The target was the crossover junction endodeoxyribonuclease RuvC from Bacillaceae.

Target sequence: MSRKEYVIVLDLSLNETGYAVFRRKSRGNPGLVEWGTINNDHFETSQEGRKLQRIEMQLMTLRASFFPADIVCEEWLANVKNSGRVNKNNGYTSAYKLGGVHGIAKKVFNDVSEFYFINNKTMKRVFAGNGNAEKQDIIDKCYEIKEKLVGKKTAPLFTVKNDNDADAIGLGVTYFTETGEWK

Starting minibinder sequence: NKEVDAVIALAENFDVSGLPDTPEVKEAVALIKKVLKLLKKTYKKYKEAEAAGDDEEAKKLLATIRVRMDFLMYNLRYLMPQEAENQAAQ

Predicted starting complex, target first:
């Protein structure tokens, strides 16, 4: 298969984007080589532009650090149809803000990467075995398979910050399961 | 080669003393230093691959070099207007 050395997985969010970077190997499962979150909680709500600029800088760093890569994201456009116009509160506004973050990701990676989208319910079903899995189930699954993710030597040190980076890991494993590269 | 050397020199000699002391500037400077280290490492490997006649490896490394150079130039340009603004505000 002629595929990129890396896959960068993004659970995009204005306030706390989760990310996971996988490296393909000649044999065995792709390895998880970096993961974490881009936390913007130190900015005020009114500083949306600064949050976006920091996300751009952090994504450009991922691009520069792990090249070449394809991008895997959580599918987001289907949720706009279901949540935005009828929901009482911030459905439309939340979808609009998320669209901005996706625009930044597209700008950073568009010329050098292919984008793939994974539905969150699909990730829950494939990764956790339950399409209605809760946040903790995704985290628990990451720890269950940590040897497959980072290898036996690194597994004792494996940790995730919260559900954001865990979701990114799950999206990545789901993508590789779908391509036949995982297991 | 001359373009890569110029970018390395610019990033190494970049004067941070006139920049505002904000978390955003500190983070950008740290990321510049991180990617500069990666660029130097890749450039050395590129020169070795080129000398060995490994055209496939050299092509891959050159593409990586371009991405890292673009990162450095983007961030250096981003910081320079902020430095000028802060000096003017003194």
């Amino acid at each position: 298969m002629s595929r990129k050395e890396y896959v960068i997985v993004l659970d995009l969010s204005l306030n706390e984007t989760g990310y996971a970077v996988f490296r393909r190997k000649s044999r065995g499962n792709p390895g998880l080589v970096e993961w974490g979150t881009i936390n913007n909680d130190h900015f005020e709500t009114s500083q949306e532009g600064r949050k976006l600029q920091r996300i751009e800088m952090q994504l450009m760093t991922l691009r520069a650090s792990f090249f070449p890569a394809d991008i895997v994201c959580e599918e987001w456009l289907a949720n706009v149809k279901n949540s935005g116009r009828v929901n009482k509160n911030n459905g439309y506004t939340s979808a609009y803000k998320l669209g901005g973050v996706h625009g930044i990701a597209k700008k950073v990676f568009n010329d050098v990467s292919e984008f793939y989208f994974i539905n969150n319910k699909t990730m829950k079903r494939v990764f956790a075995g339950n399409g209605n899995a809760e946040k903790q189930d995704i985290i628990d699954k990451c720890y269950e398979i940590k040897e497959k993710l980072v290898g036996k030597k690194t597994a004792p040190l494996f940790t995730v910050k919260n559900d954001n980076d865990a979701d990114a890991i799950g999206l990545g494993v789901t993508y590789f399961t779908e391509t036949g590269e995982w297991k | 080669n001359k373009e890569v050397d110029a970018v390395i020199a610019l990033a190494e000699n970049f004067d941070v003393s006139g920049l505002p002391d904000t978390p955003e500037v500190k983070e950008a400077v740290a990321l510049i230093k991180k990617v500069l280290k990666l660029l130097k490492k890749t450039y050395k490997k590129y020169k070795e691959a080129e000398a060995a006649g490994d055209d496939e490896e050299a092509k891959k490394l050159l593409a990586t070099i371009r991405v890292r150079m673009d990162f450095l130039m983007y961030n250096l340009r981003y910081l320079m207007p902020q430095e000028a603004e802060n000096q003017a505000a003194q």

Nothing was measured in the laboratory: every structure was predicted, and each effect was judged from the computed interface.

The first round introduced E24R in binder helix 2, and the variant probably bound less strongly than the starting design. E24 had rested against target F43, whereas the variant could not be placed reliably on the target. Repulsion between the new arginine and nearby target R50 was one possible cause. The starting design remained the parent sequence.

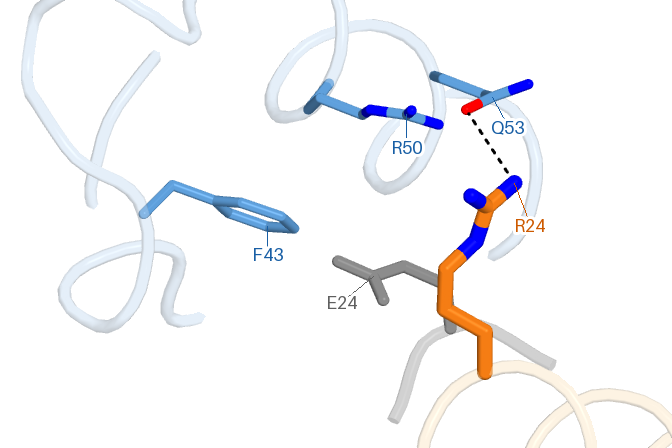
E24R near target F43, R50 and Q53, with the old side chain in gray, the new one in orange and target residues in blue. Each close-up shows one of several predicted models, with close polar atoms joined by dashes; the text counts only contacts that most of the models share.

In round 2, K34A in helix 2 and Y74V in helix 3 were together predicted to make a poorer binder than the parent sequence. K34 had only grazed the target, but Y74 had hydrogen-bonded to target E56 and packed against M60. No dependable complex emerged. Losing the tyrosine seemed the likelier cause, although the two mutations were not separated.

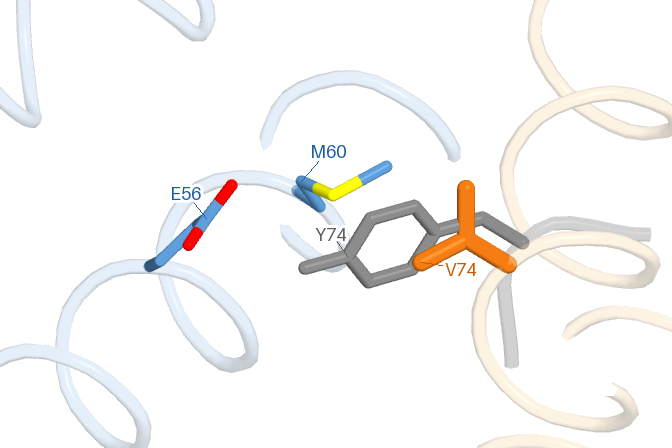
Y74V with target E56 and M60.

Round 3 combined E24Q and V35S in helix 2, and predicted affinity came out about even with the parent sequence, which was retained. Q24 only brushed target F43, and the small, polar S35 gave up the valine's packing on target A64. Neither original contact therefore appeared essential, though added packing by binder Y74 may have compensated.

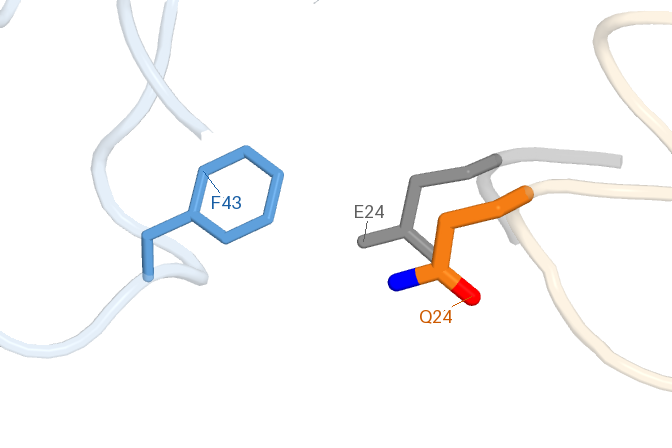
E24Q beside target F43.

In round 4, the helix 3 variant T64L won on predicted affinity by a wide margin and became the parent sequence. Both threonine and leucine lay against target F67, but the larger, nonpolar leucine presumably suited this aromatic loop residue better. Elsewhere, binder A28 and F71 gained contact with target M57, while binder E27 lost it.

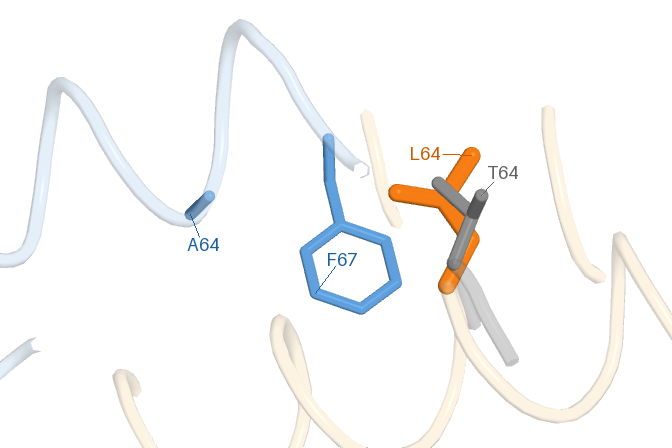
T64L on the binder, with target A64 and F67.

Round 5 set L31N in helix 2 against the parent sequence, and the computed advantage went heavily to the parent. Leucine had packed on target M57, whereas asparagine hydrogen-bonded to target T61, and binder F71 also lost touch with M57. The new polar bond apparently could not replace hydrophobic cover over the methionine.

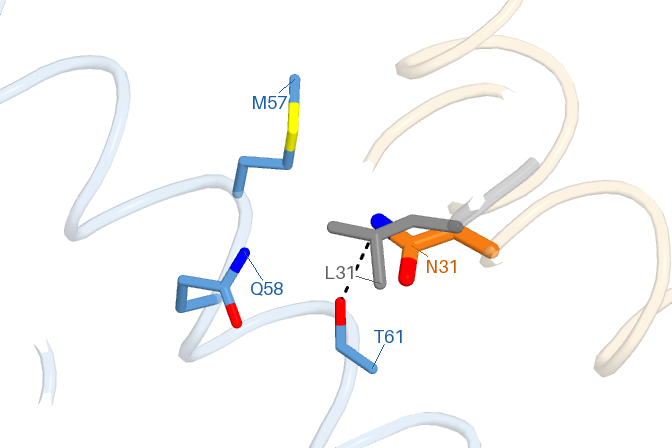
L31N among target M57, Q58 and T61.

The modelled effect of Y74F in round 6 was to reduce binding sharply. The binder's tyrosine had hydrogen-bonded to target E56 and K107 while packing on E56 and M60, and the variant had no reliable binding arrangement. Because phenylalanine lacks only the hydroxyl, that group seemed to be an important anchor.

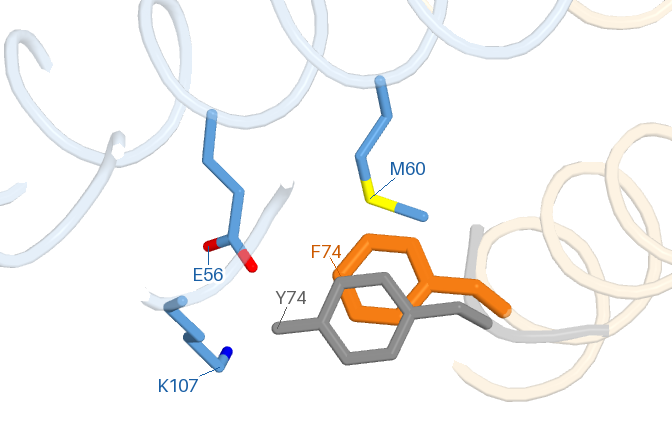
Y74F with target E56, M60 and K107.

The F71V variant of round 7 was predicted to bind far less strongly than the parent sequence. From helix 3, F71 had spanned target M57, M60, T61 and A64, and with valine the binder could not be positioned with confidence. In this sequence, the smaller side chain probably left too much of the target helix uncovered.

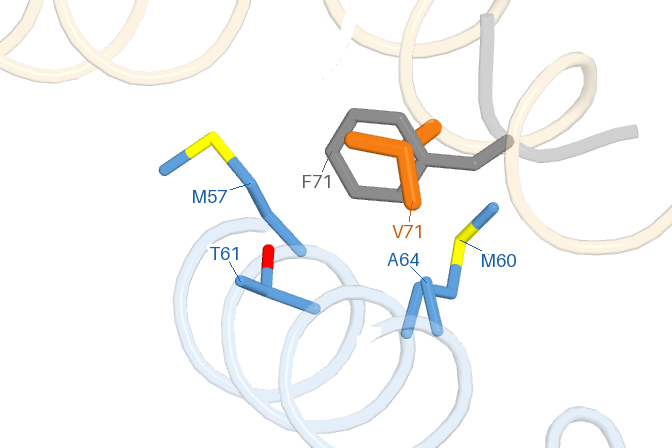
F71V facing target M57, M60, T61 and A64.

In round 8, L64V and N75L in helix 3 were predicted to yield a better binder, and both entered the parent sequence. V64 still touched target F67, while L75 replaced a polar amide against target M57, which binder Y74 and Y78 now also reached. Y74 exchanged its hydrogen bond to target K107 for one to Q53. A more hydrophobic enclosure of M57 was a plausible explanation, but neither mutation was tested alone.

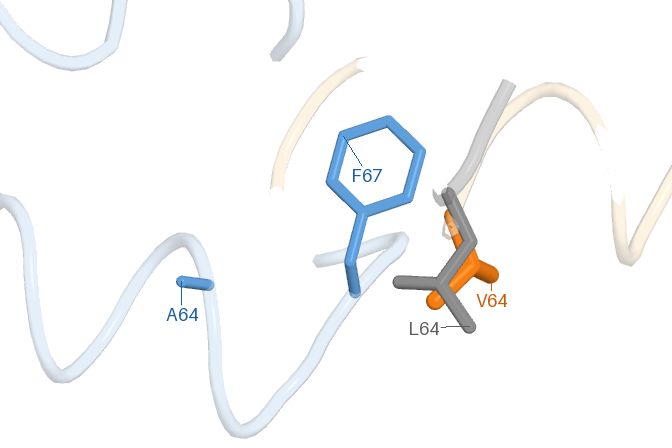
L64V on the binder, with target A64 and F67.

Round 9 applied Y74F to the updated parent sequence, and its computed affinity came out far behind. Phenylalanine still packed on target E56 and M60, but lost the hydrogen bonds to Q53 and E56 and the contact with M57. As in round 6, the ring alone seemed insufficient.

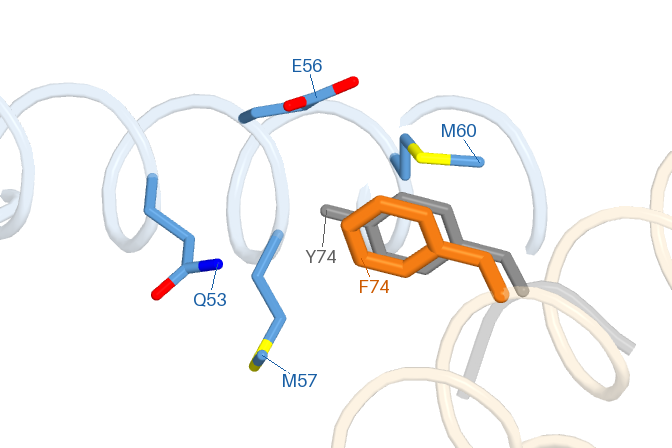
Y74F with target Q53, E56, M57 and M60.

In round 10, the helix 2 variant carrying L31I and L38W roughly tied with the parent sequence on predicted affinity and was not kept. I31 retained target M57 but lost T61, while W38 reached target A64 as well as S65. Either both hydrophobic replacements were tolerated or their effects cancelled.

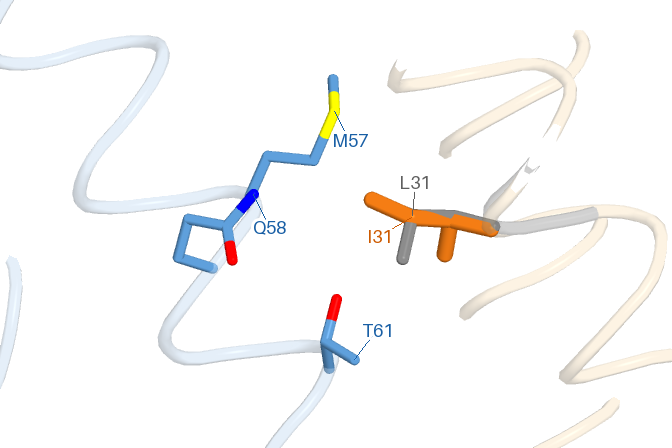
L31I near target M57, Q58 and T61.

Round 11 compared V67M in helix 3 with the parent sequence, and the parent held a large advantage in predicted binding. Methionine touched the same target residues as valine, namely R63, A64 and F67, so the contacts did not explain the drop.

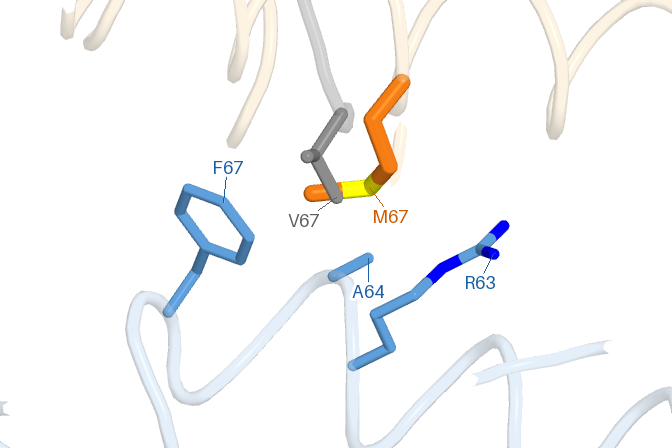
V67M on the binder, with target R63, A64 and F67.

The joint effect of L31N and F71H in round 12 was to reduce predicted binding. N31 left target M57 and hydrogen-bonded to Q58 and T61, and H71 likewise left M57 and bonded to T61. Binder Y74 meanwhile lost its bonds to target Q53 and E56. The added polar contacts apparently did not repay these losses, although the share of each mutation was unresolved.

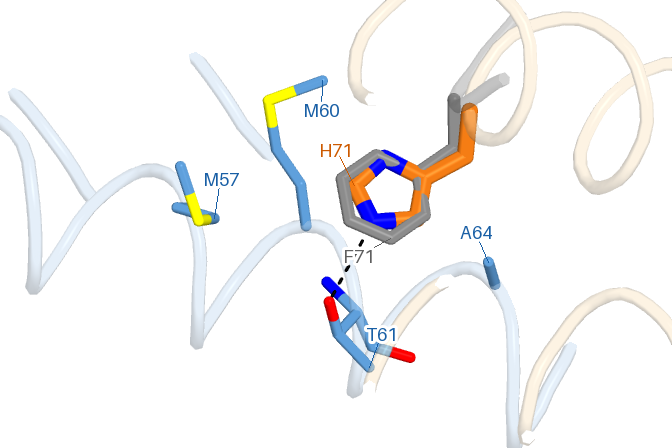
F71H facing target M57, M60, T61 and A64.

The round 13 variant, with E27W in helix 2 and V64Y in helix 3, was expected to bind far less strongly than the parent sequence. W27 leaned on target R54 but lost the glutamate's salt bridge to it and its hydrogen bond to Q58. Y64 touched target P68 in addition to F67. The lost polar pairing, the extra bulk at the target loop, or both could have been responsible.

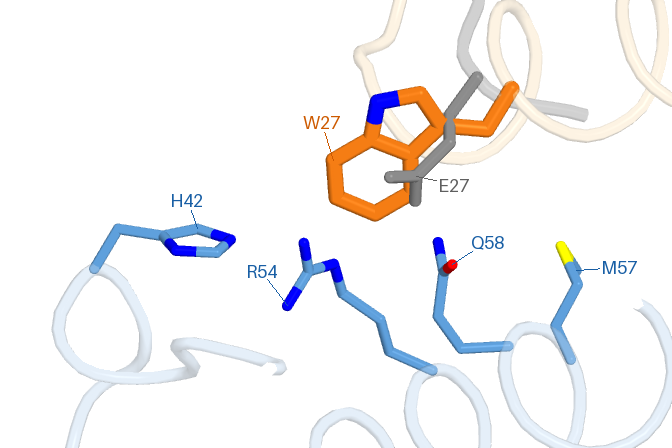
E27W with target H42, R54, M57 and Q58.

In round 14, L38F was predicted to leave the binder poorer than the parent sequence. Leucine had sat against target S65, whereas phenylalanine found no lasting contact. Size alone was an unlikely cause, since the larger tryptophan had kept that contact and been tolerated alongside L31I.

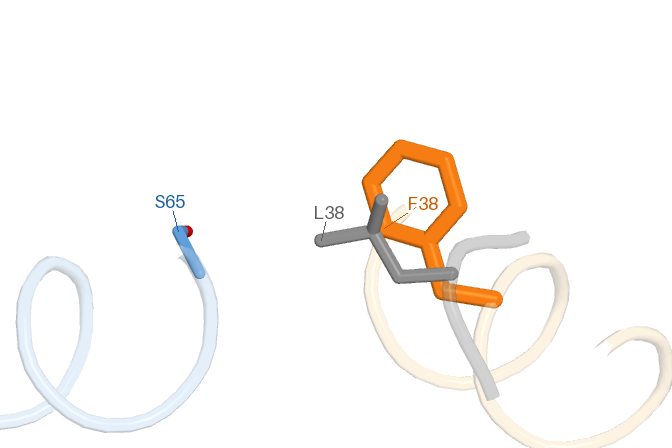
L38F beside target S65.

Round 15 tested E27Y, whose modelled affinity came out behind that of the parent sequence. Tyrosine lay against target M57 and Q58, replacing the salt bridge to R54 and the hydrogen bond to Q58. Together with round 13, this suggested that an acidic side chain served the site better than an aromatic one.

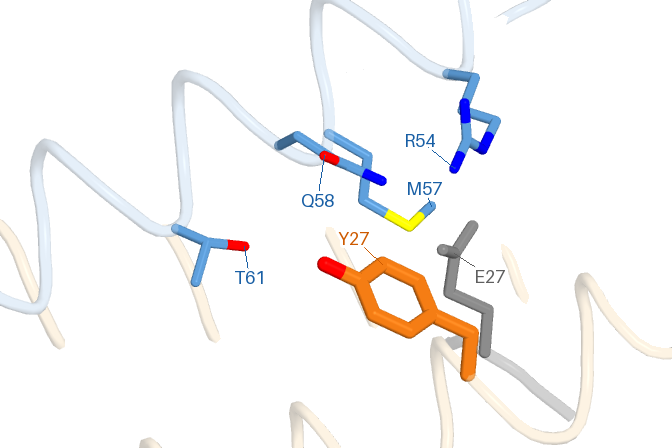
E27Y among target R54, M57, Q58 and T61.

In round 16, the helix 2 variant A28L lost to the parent sequence on predicted affinity. Leucine touched target M57 as alanine had, but binder Y74 lost its hydrogen bond to target E56, and binder E24 and V67 parted from target F43 and R63, respectively. The extra bulk may have shifted the binder's helices on the target.

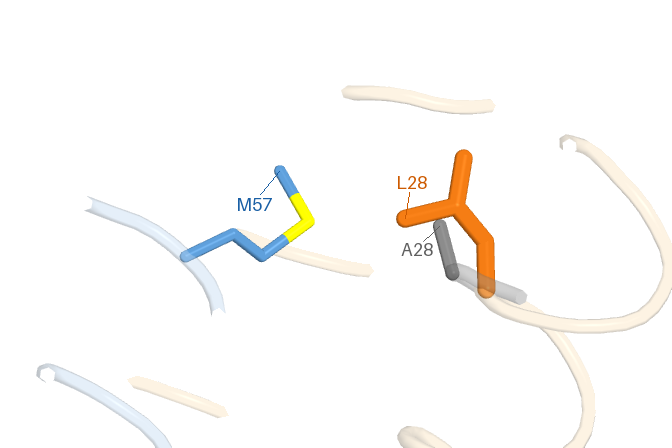
A28L beside target M57.

Round 17 set F71V against the parent sequence, and the predicted advantage went to the variant, which was carried forward. V71 kept target M60 and A64 but released M57 and T61. Binder K34 gained a salt bridge to target E34, and binder E27 and V35 gained packing on target R54 and A64, although other contacts lapsed, including that of binder V64 with target F67. The same mutation had fared far worse in round 7, before L64V and N75L. With L75 covering target M57, the large ring may have become dispensable.

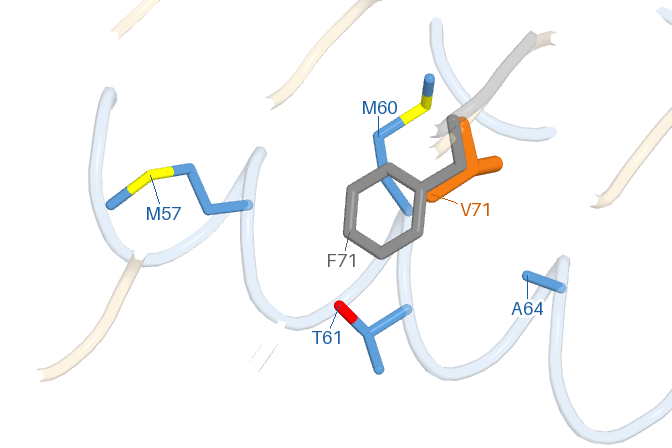
F71V with target M57, M60, T61 and A64.

The best design overall carried T64V, F71V and N75L. It had a confidently modelled interface and was predicted to bind far better than the starting design.

Final sequence: NKEVDAVIALAENFDVSGLPDTPEVKEAVALIKKVLKLLKKTYKKYKEAEAAGDDEEAKKLLAVIRVRMDVLMYLLRYLMPQEAENQAAQ

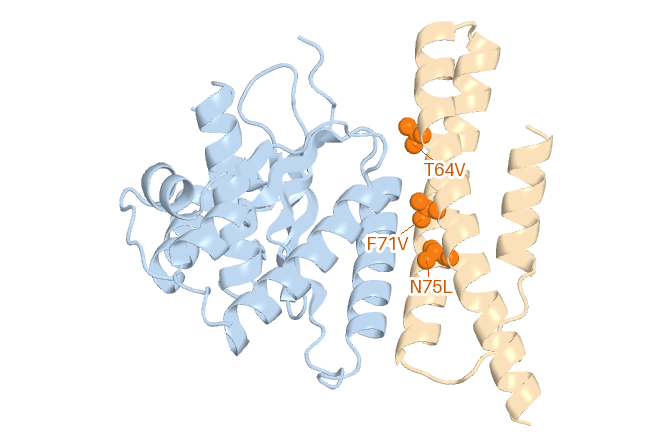
The whole final complex, with the target in pale blue, the binder in pale orange and side chains that differ from the start as orange spheres.

Overall, the predictions favored hydrophobic cover over target M57, M60, T61 and A64, flanked by polar anchors. On the binder, that meant aliphatic side chains at 31 and probably 75, a small alanine at 28, valine rather than methionine at 67, and leucine rather than phenylalanine at 38. Position 64, near target F67, did much better with leucine than with threonine, and valine served there alongside L75. At 71, valine was preferred to phenylalanine only once V64 and L75 were present.

The favored anchors were binder Y74, whose hydroxyl reached target Q53 and E56, and binder E27, paired with target R54 and Q58. The predictions argued against removing that hydroxyl, replacing that glutamate with an aromatic residue, placing arginine at binder position 24, or trading hydrophobic contact with target M57 for new hydrogen bonds.